An exposed beta strand offers backbone hydrogen bonds only to a partner that can get close, and on this site the approach runs past charged side chains, greasy methionines and a helix bearing glutamates. A binder has to suit all of these at once. The target is an integrase from Gammaproteobacteria, possibly just one domain of it, and the binder is a nanobody. All structures and binding effects here are computed predictions, not measurements.

The target sequence: MARTTRPLTNTEVLRAKALEKDLTLHDGDGLFLIVKTSGKKLWRFRYQRPATKQRTMMGLGAFPALSLADARGLRADYLALLANGIDPQIQAEVAEEQQQIALDSIFSTVAANWFQLKSKSVTPDYAKDIWRSLEKDVFPAIGETPVQQIKARTLVEALEPIKARGALETVRRLVQRINEIMIYAVNTGLIDANPRQVLVWLLRNPKSKTCRRYDQKNCLS

The starting nanobody: QVQLQESGGGLVQPGGSLRLSCAASGRTSGIAEMSWFRQAPGKEREFVATADIRRDRTFYADSVQGRFTVSRDNAKNTVYLQMNSLKPEDTAVYYCAIEISLGRGRGWQYWGQGTQVTVSS

The two are predicted to dock like this:
């Protein structure tokens, strides 16, 4: 017979037990299940790397959280990648690295890095006030947002609830801190430019009059 | 991404000793195992020894039990293979491999480029 690999059934996977030694159950085309003497059941995918021809394998996940159907789906995806000369592990590593870079660039993380420098230049009590204000009023809105995605509209929307409750001096202080954090992001290469243009709108004085405060002596009220 | 660099291979007479080392660099968090494999010309790659980090145990192929010792230096992310009482049949390219655990049965393997060990008179 030319065909020697019989696909597994769900019943075979569920009922498999290893007594003295680990068992290996093959589903074909590089997918297999290791049944440990401990009772754990682990899906693996064995393949040859496209660039080097070296045999290697990936752990896909544990049964039953990863079902037979799920494992077969991953195999199909990886065989398609291999057909195009793409190494599945390398692609997964690149994707994980990009996700980690994005997580390291979220506003709260960048703010924390900035704060380590800022806290050394102010009193401890003032430093606590700065951080608490960020935690209370800023991080709920944008703390999880990558700084590359923070636009002027993002900042206006984040500060609007505070402005709406009449806390205008709080808005002014928060805008100052956000601006410092975004400049830190520019200086560390995370973004090209600070989107602070709209923050001028939030900081503008209430309606200007013809006689401003420092000009009052010229006005001869 | 992890890179492995083996060193310590060479030519030795039967009965002699060699010490191989393998240093891991890059993103080395989550190393679950550090292992040695070998491949003689025309043969399949075979297991030699492993250091299981989670269980703090070592395992050896029957053919090298008692002659080879695997050890590790976690501070340097380095595994060593001390090979004593070498025989001509130990001649092979020796490869370092690590397994990085990502949890829940997921994991990635990394392999070094290999170092040649030749045992001949």
């Amino acid at each position: 017979m030319a065909r020697t690999t019989r696909p597994l059934t769900n019943t075979e996977v569920l009922r498999a037990k290893a007594l003295e030694k680990d068992l290996t159950l093959h589903d074909g085309d590089g997918l297999f299940l290791i049944v440990k003497t401990s009772g754990k059941k682990l899906w693996r995918f064995r393949y040859q790397r496209p660039a080097t021809k070296q045999r290697t394998m990936m752990g896909l996940g544990a049964f039953p959280a990863l079902s037979l159907a799920d494992a077969r789906g991953l195999r199909a995806d990886y065989l398609a990648l291999l057909a195009n000369g793409i190494d599945p592990q390398i692609q997964a590593e690149v994707a994980e690295e990009q996700q980690q870079i994005a997580l390291d660039s979220i506003f709260s993380t960048v703010a924390a890095n900035w704060f380590q420098l800022k806290s050394k230049s102010v009193t401890p009590d003032y430093a606590k006030d700065i951080w608490r204000s960020l935690e209370k009023d800023v991080f709920p809105a944008i703390g999880e947002t990558p700084v590359q995605q923070i636009k002027a509209r993002t900042l206006v929307e984040a500060l609007e609830p505070i402005k709406a409750r009449g806390a205008l001096e709080t808005v002014r202080r928060l805008v100052q801190r956000i601006n410092e954090i975004m400049i830190y992001a520019v200086n560390t290469g995370l973004i090209d430019a600070n989107p602070r243009q709209v923050l001028v709108w939030l900081l503008r004085n209430p309606k200007s009059k013809t006689c401003r405060r420092y000009d009052q002596k010229n006005c001869l009220s | 991404q992890v890179q492995l660099q083996e060193s310590g291979g060479g030519l030795v007479q039967p009965g002699g000793s060699l010490r191989l080392s393998c240093a891991a660099s890059g993103r080395t968090s989550g190393i679950a195992e550090m292992s040695w494999f070998r491949q003689a010309p025309g043969k399949e790659r075979e297991f030699v020894a492993t250091a299981d980090i989670r269980r703090d145990r070592t395992f050896y192929a029957d053919s090298v039990q008692g002659r080879f010792t695997v050890s590790r230096d976690n501070a340097k992310n380095t595994v060593y293979l001390q090979m004593n009482s070498l025989k001509p049949e130990d001649t092979a390219v020796y490869y370092c491999a690590i397994e990085i655990s990502l949890g829940r049965g997921r994991g990635w393997q990394y392999w070094g480029q290999g170092t040649q060990v030749t045992v001949s008179s």

Residues are numbered sequentially along each chain, not by an antibody scheme. Every swap is made in the binder, on the best design so far, called the current lead.

Round 1 swaps R to N at position 27, in CDR1, and R to L at position 106, in CDR3. R27 forms a salt bridge with the target's E96, while R106 only grazes target residues G59, L60 and G61. In the prediction, the pair appears severely detrimental to binding. The variant finds no reliable position on the target, possibly because it loses the charge pair, and the starting design stays the lead.

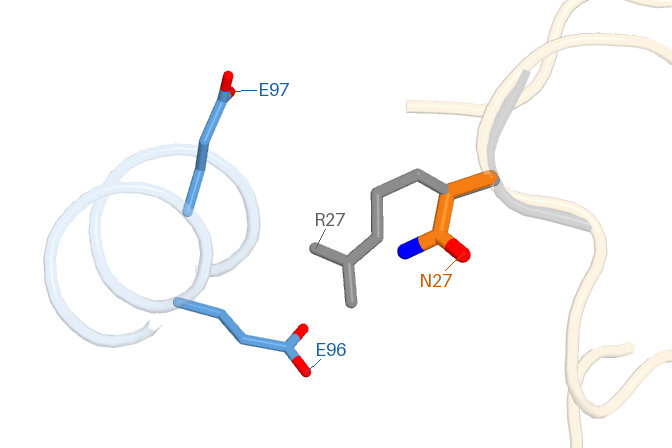
R to N at position 27 is overlaid on the lead's pose near E96 and E97, with the old side chain gray, the new one orange and target residues blue. In every panel, a dashed line is a polar contact in that particular model; some don't hold up in repeat predictions, and the text doesn't count them.

Round 2 stays within CDR3: R to Y at position 104, W to Q at 108 and Y to H at 110. R104 makes a backbone hydrogen bond with target A62, W108 lies against the target helix at Q89, A92, E93 and E96, and Y110 rests on and hydrogen bonds to E93. In this variant, the binder's predicted hold is far weaker. No clear binding mode emerges, perhaps because the smaller side chains at 108 and 110 cover too little of the helix.

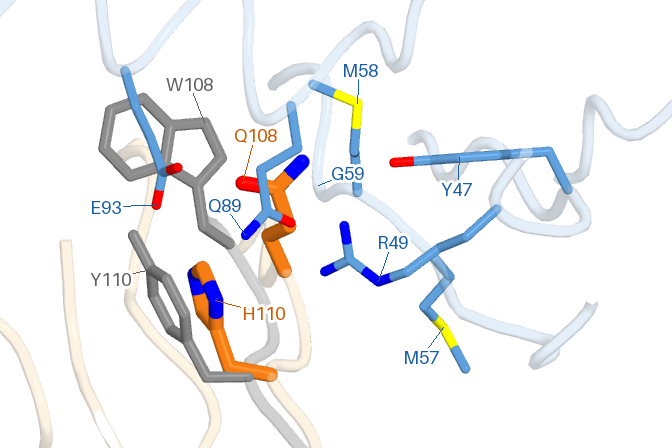
W to Q at 108 and Y to H at 110 are overlaid on the lead's pose near target M58, Q89 and E93.

Round 3 tries G to L at position 105, R to L at 106 and Q to S at 109. G105 pairs backbone to backbone with target G61, R106 brushes that strand, and Q109 has hydrogen bonds to target R49, T56, M57 and Q89. If tested, the variant is expected to come out far behind the current lead. Its placement is uncertain. Glycine allows backbone shapes that leucine resists, so the loop may no longer fit the strand.

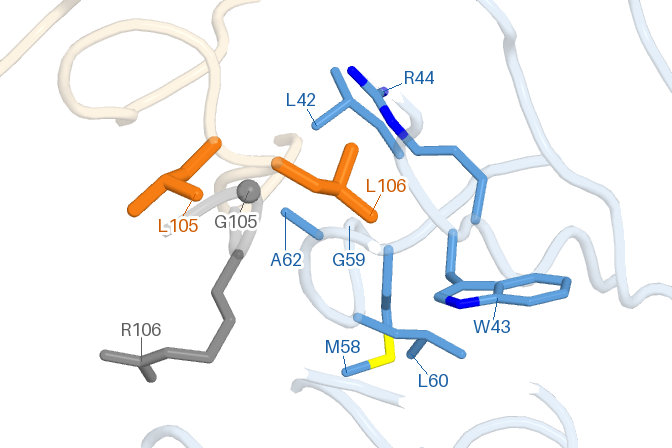
G to L at 105 and R to L at 106 are superimposed on the lead's pose beside target L42, G59 and L60.

Round 4 combines R to Q at position 27, G to N at 107 and W to S at 108. On the target, the old residues respectively pair with E96, bond to the backbone of G59 and cover the helix. It seems from the modelling that this variant binds much less strongly than the current lead. No dependable contacts can be read, and any of the three swaps could be responsible.

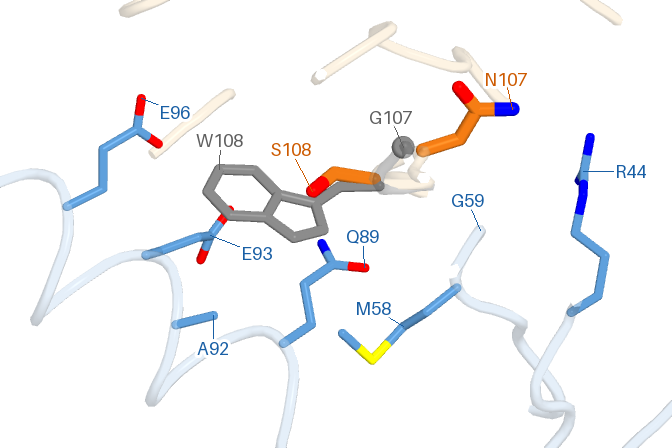
W to S at 108 and G to N at 107 are set on the lead's pose near target G59, Q89 and E93.

Round 5 brings R to S at position 27, G to N at 105 and Y to V at 110, changing the partners of target E96, G61 and E93. For this trio, predicted binding is far lower, with no settled pose. Serine cannot form a salt bridge and valine has no hydroxyl, so the grip on both helix glutamates plausibly suffers.

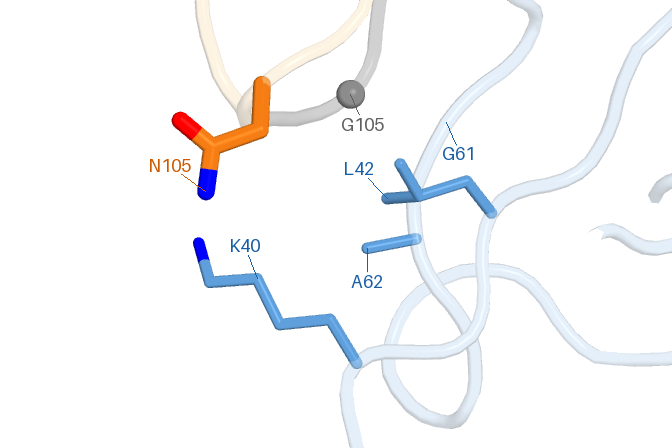
G to N at 105 is overlaid on the lead's pose among target K40, L42, G61 and A62.

Round 6 swaps W to N at position 108, which faces the target helix, and Q to A at 109, which links that helix to the strand at T56 and M57. The variant will presumably show much weaker binding than the current lead, going by the prediction. It has no trustworthy pose. Shrinking two neighbors may leave the middle of the interface underfilled.

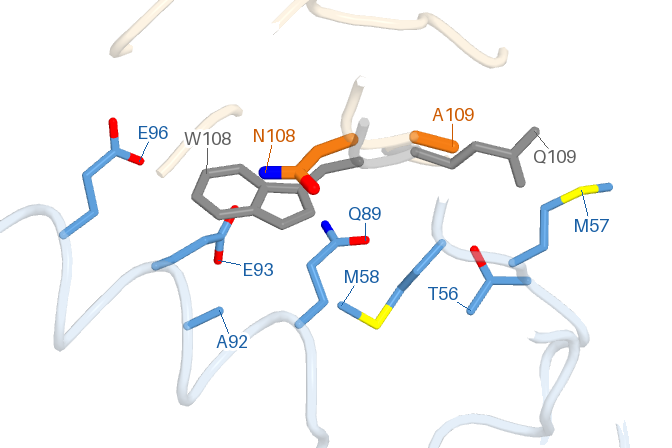
W to N at 108 and Q to A at 109 are placed on the lead's pose near target T56, M57, Q89 and E93.

Round 7 makes R to S swaps at positions 104 and 106, plus Y to F at 110. The arginines lie along the target strand from G59 to A62, and the tyrosine bonds to target E93. The set appears strongly detrimental to computed binding, and the geometry is unresolved. Losing the tyrosine hydroxyl could matter, as could a floppier, less positive loop.

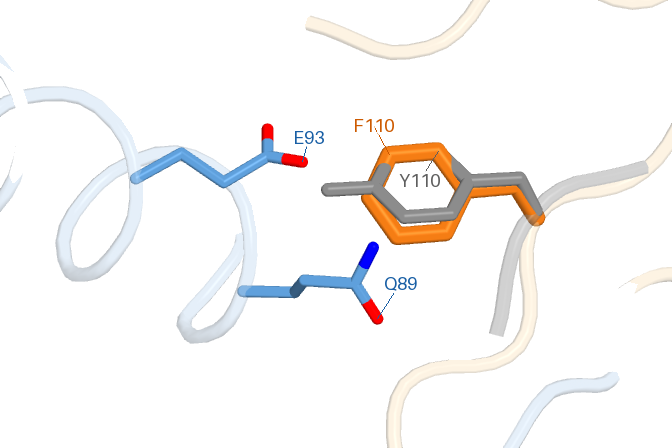
Y to F at 110 is overlaid on the lead's pose beside target Q89 and E93.

Round 8 tries R to Y at position 27, R to S at 104 and G to S at 107. These supply the salt bridge to target E96 and backbone bonds to target A62 and G59. In this variant, the modelled hold is much weaker, and no pose is convincing. Serine can make the same backbone bonds in principle, so altered loop shape or the missing salt bridge may be the cause.

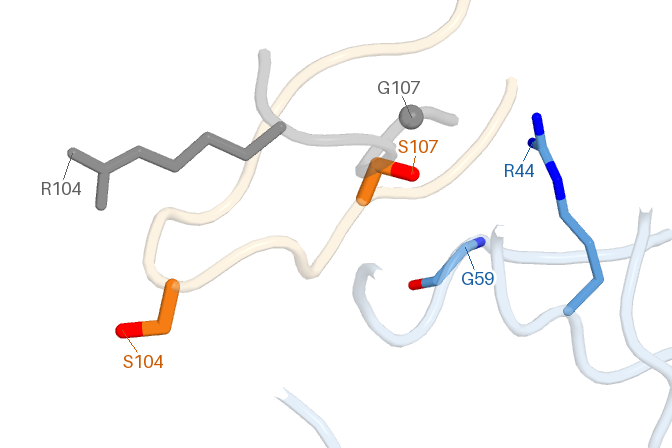
G to S at 107 and R to S at 104 are shown with target R44 and G59.

Round 9 swaps G to N at position 30, in CDR1, and E to D at 99, in CDR3. G30 has no consistent partner, whereas E99 forms a salt bridge with target R44. If tested, the pair should come out far behind the current lead, by this prediction. The complex is poorly defined. Aspartate keeps the charge but is one carbon shorter and may not reach, though losing the glycine could also distort CDR1.

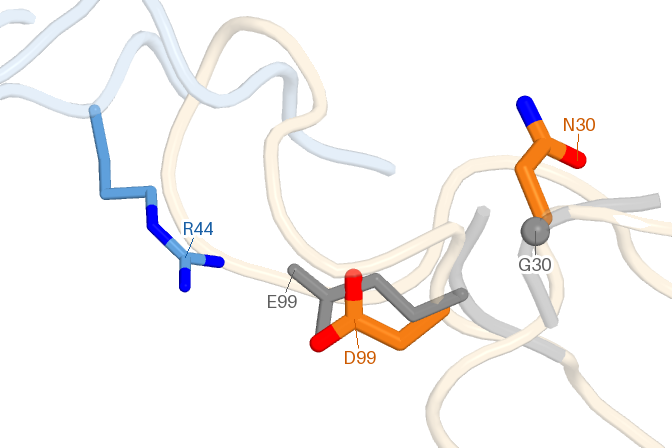
E to D at 99 and G to N at 30 are superimposed on the lead's pose with target R44.

Round 10 pairs R to I at position 27 with G to D at 107, the partners of target E96 and G59. It seems that this variant binds far less strongly than the current lead in the model, which cannot place it reliably. A charged side chain may be hard to accommodate where two backbones meet, and isoleucine offers the glutamate no countercharge.

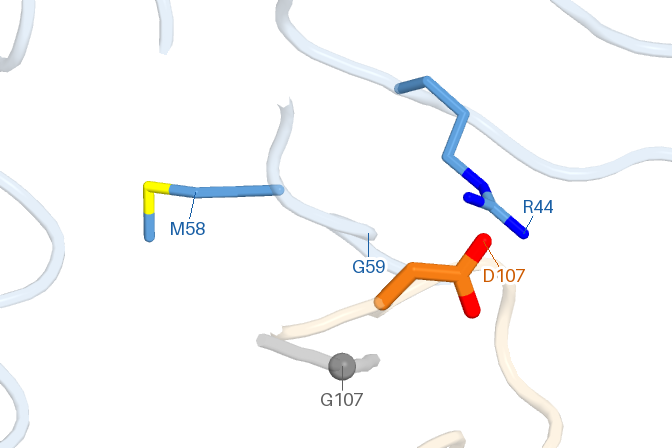
G to D at 107 is set on the lead's pose near target R44, M58 and G59.

Round 11 introduces three asparagines: G to N at position 105, W to N at 108 and Q to N at 109. The old residues touch the target at G61, along the helix and around T56. For this combination, computed binding is much lower. No firm pose appears, and short polar side chains may be a poor match for the target's nonpolar surface here.

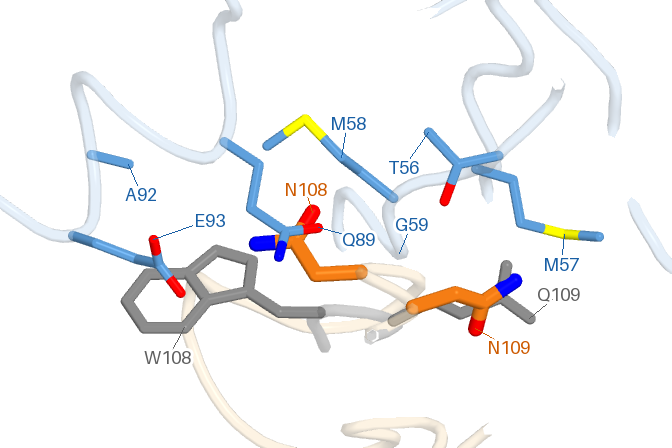
W to N at 108 and Q to N at 109 are overlaid on the lead's pose near target M57, M58 and Q89.

Round 12 swaps I to N at position 100 and R to Y at 106, both in CDR3. I100 makes no lasting target contact, and R106 only skims the strand. The variant will presumably bind far more weakly than the current lead, as modelled, and its pose is undetermined. The contacts do not explain this, although I100 might support the loop from within.

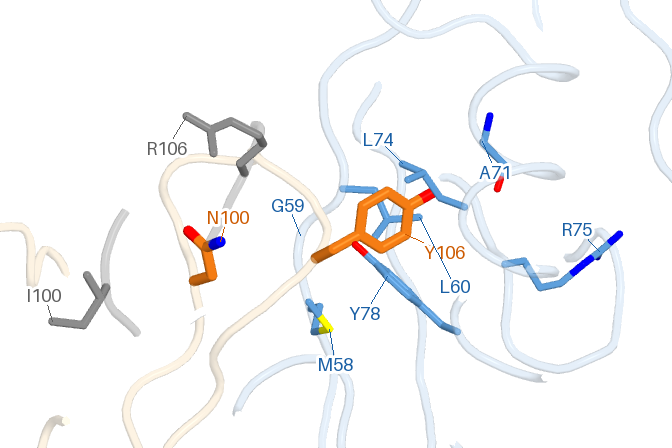
R to Y at 106 and I to N at 100 are placed on the lead's pose with target M58, L60 and Y78.

Round 13, still working from the starting design, swaps W to F at position 108 and Q to F at 109. W108 covers the target helix, and Q109 hydrogen bonds to target R49, T56, M57 and Q89. The pair appears beneficial to predicted binding, and this variant becomes the current lead.

F108 keeps the helix contacts and adds target M58. F109 retains a backbone hydrogen bond to target Q89 and now lies against R44, M57 and M58. Elsewhere, the binder's E33 and R106 gain salt bridges to target K36 and E96 respectively, and its W111 settles against target T56. Burying methionine surface under a ring may be worth more than the lost hydrogen bonds, but neither swap can take the credit alone.

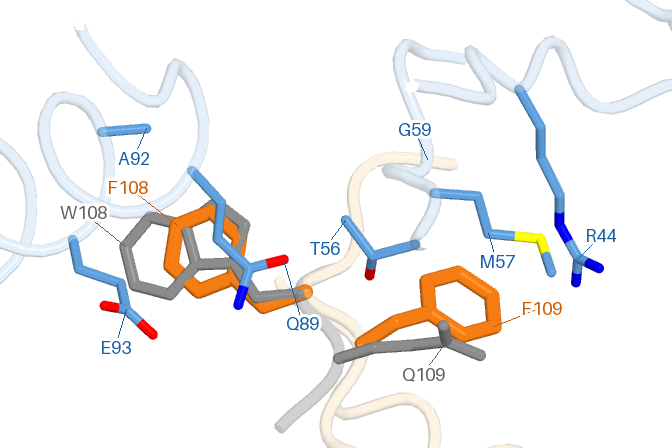
W to F at 108 and Q to F at 109 are shown with target R44, M57, Q89 and E93.

Round 14 swaps R to D at position 55, in CDR2, R to Y at 106 and F to W at 108. The binder's R55 pairs with target D22 but sits near the like charge of target K36. R106 pairs with target E96, and F108 touches the helix and target M58. In this variant, the predicted hold is stronger, so all three swaps are carried forward alongside F109.

D55 hydrogen bonds to target S38, Y106 rests on target M58 and L60, and W108 covers the helix. The binder's R27 regains target E96, and its Q1 meets target E93. Relieved repulsion and added nonpolar contact are both plausible reasons. Y106 also featured in round 12, so its value may depend on context, or the swap at 100 may have caused that loss.

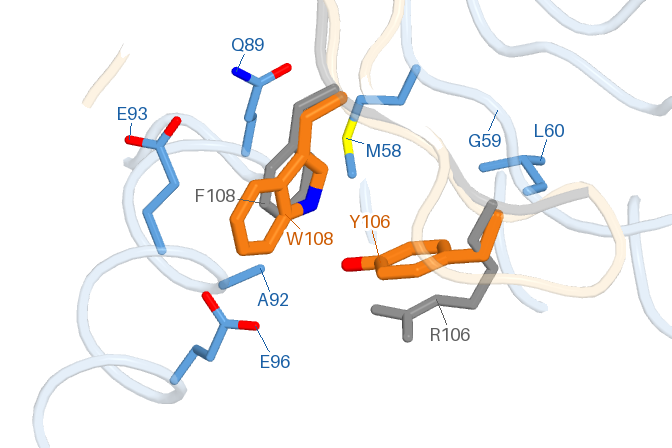
F to W at 108 and R to Y at 106 are shown with target M58, L60, E93 and E96.

Round 15 tries E to G at position 33, in CDR1, G to L at 105 and F to A at 109. E33 now forms a salt bridge with target R44, G105 bonds to target G61, and F109 covers target R44, M57 and M58. If tested, the variant is predicted to land far behind the current lead, which stays. It has no credible pose, possibly because target R44 loses two partners while leucine strains the loop.

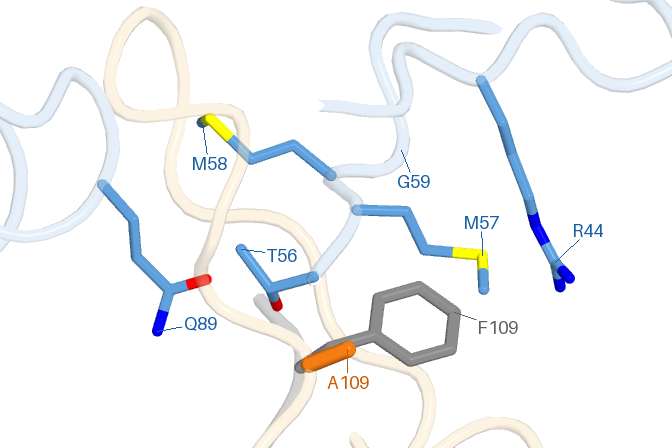
F to A at 109 is overlaid on the lead's pose near target R44, M57 and M58.

Round 16 swaps G to A at position 105 and Y to F at 110, the hydrogen bond partners of target G61 and E93. It seems that this variant binds much less strongly than the current lead in the prediction, and its position is unclear. The whole difference is one added methyl and one missing hydroxyl, which suggests that at least one of these positions is very exacting.

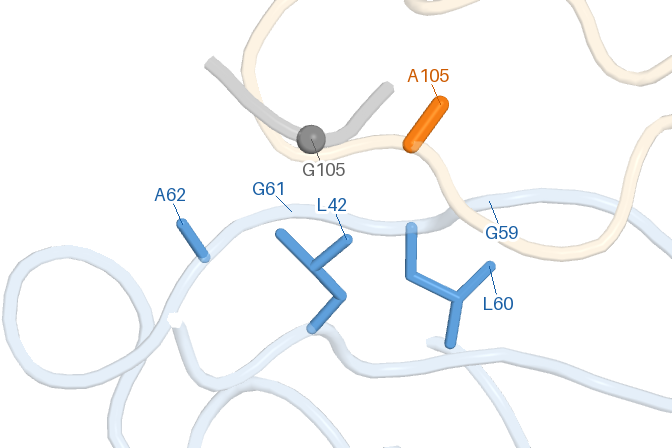
G to A at 105 is superimposed on the lead's pose beside target L42, G61 and A62.

Round 17 swaps R to D at position 27, R to Q at 57, in CDR2, and R to K at 104. These arginines contact target E96, T37 and the backbone of A62, respectively. For this set, predicted binding is far lower, and no reliable pose results. Aspartate at 27 would put an acid near an acid, a likely penalty, though the other swaps may contribute.

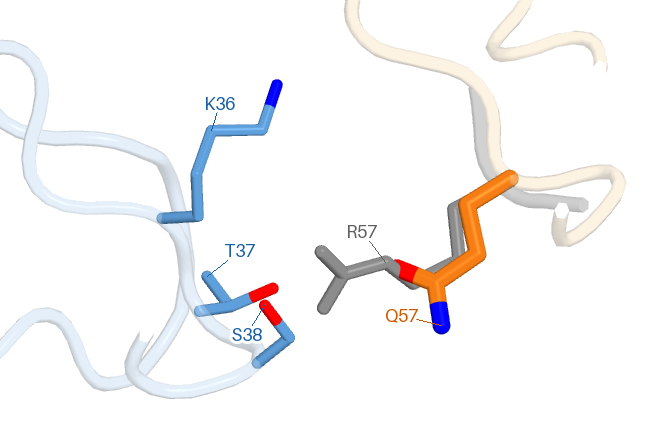
R to Q at 57 is set on the lead's pose near target K36, T37 and S38.

The best design overall comes from round 14. It is predicted to bind far better than the start, with a confidently modelled interface. Because position 108 returns to tryptophan, the net swaps are R to D at position 55, R to Y at 106 and Q to F at 109.

Its sequence: QVQLQESGGGLVQPGGSLRLSCAASGRTSGIAEMSWFRQAPGKEREFVATADIRDDRTFYADSVQGRFTVSRDNAKNTVYLQMNSLKPEDTAVYYCAIEISLGRGYGWFYWGQGTQVTVSS

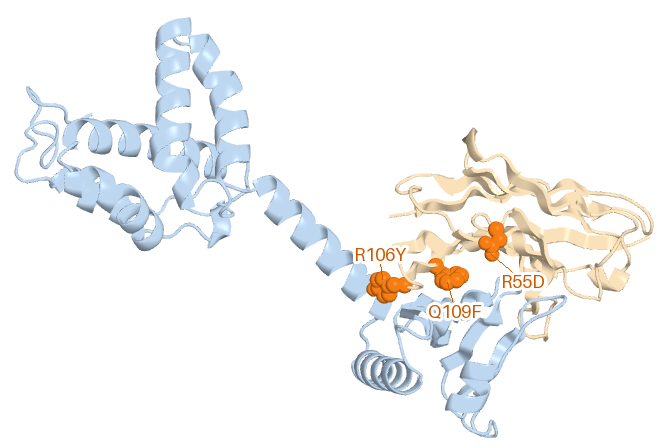
The whole final complex shows the target in pale blue and the binder in pale orange, with side chains that differ from the start as orange spheres.

The predictions favor a CDR3 that pairs its backbone with the target strand, through binder positions 104, 105 and 107, with glycine at the latter two. Around that pairing they favor aromatic rings: Y106 on target M58 and L60, F109 on target R44, M57 and M58, and W108 and Y110 on the helix, with a hydrogen bond from Y110 to target E93. Phenylalanine also appears workable at 108, at least beside F109.

Toward the edges, the favored design matches charges. Binder R27 meets target E96, binder E33 and E99 meet target R44, and binder D52 meets target K36, while binder D55 and R57 hydrogen bond to target S38 and T37. The predictions argue against adding side chains to the two CDR3 glycines, shrinking 108 or 109, and disturbing the salt bridges at 27, 33 and 99. Since every round changes several residues, these preferences are better supported as a pattern than at any single position.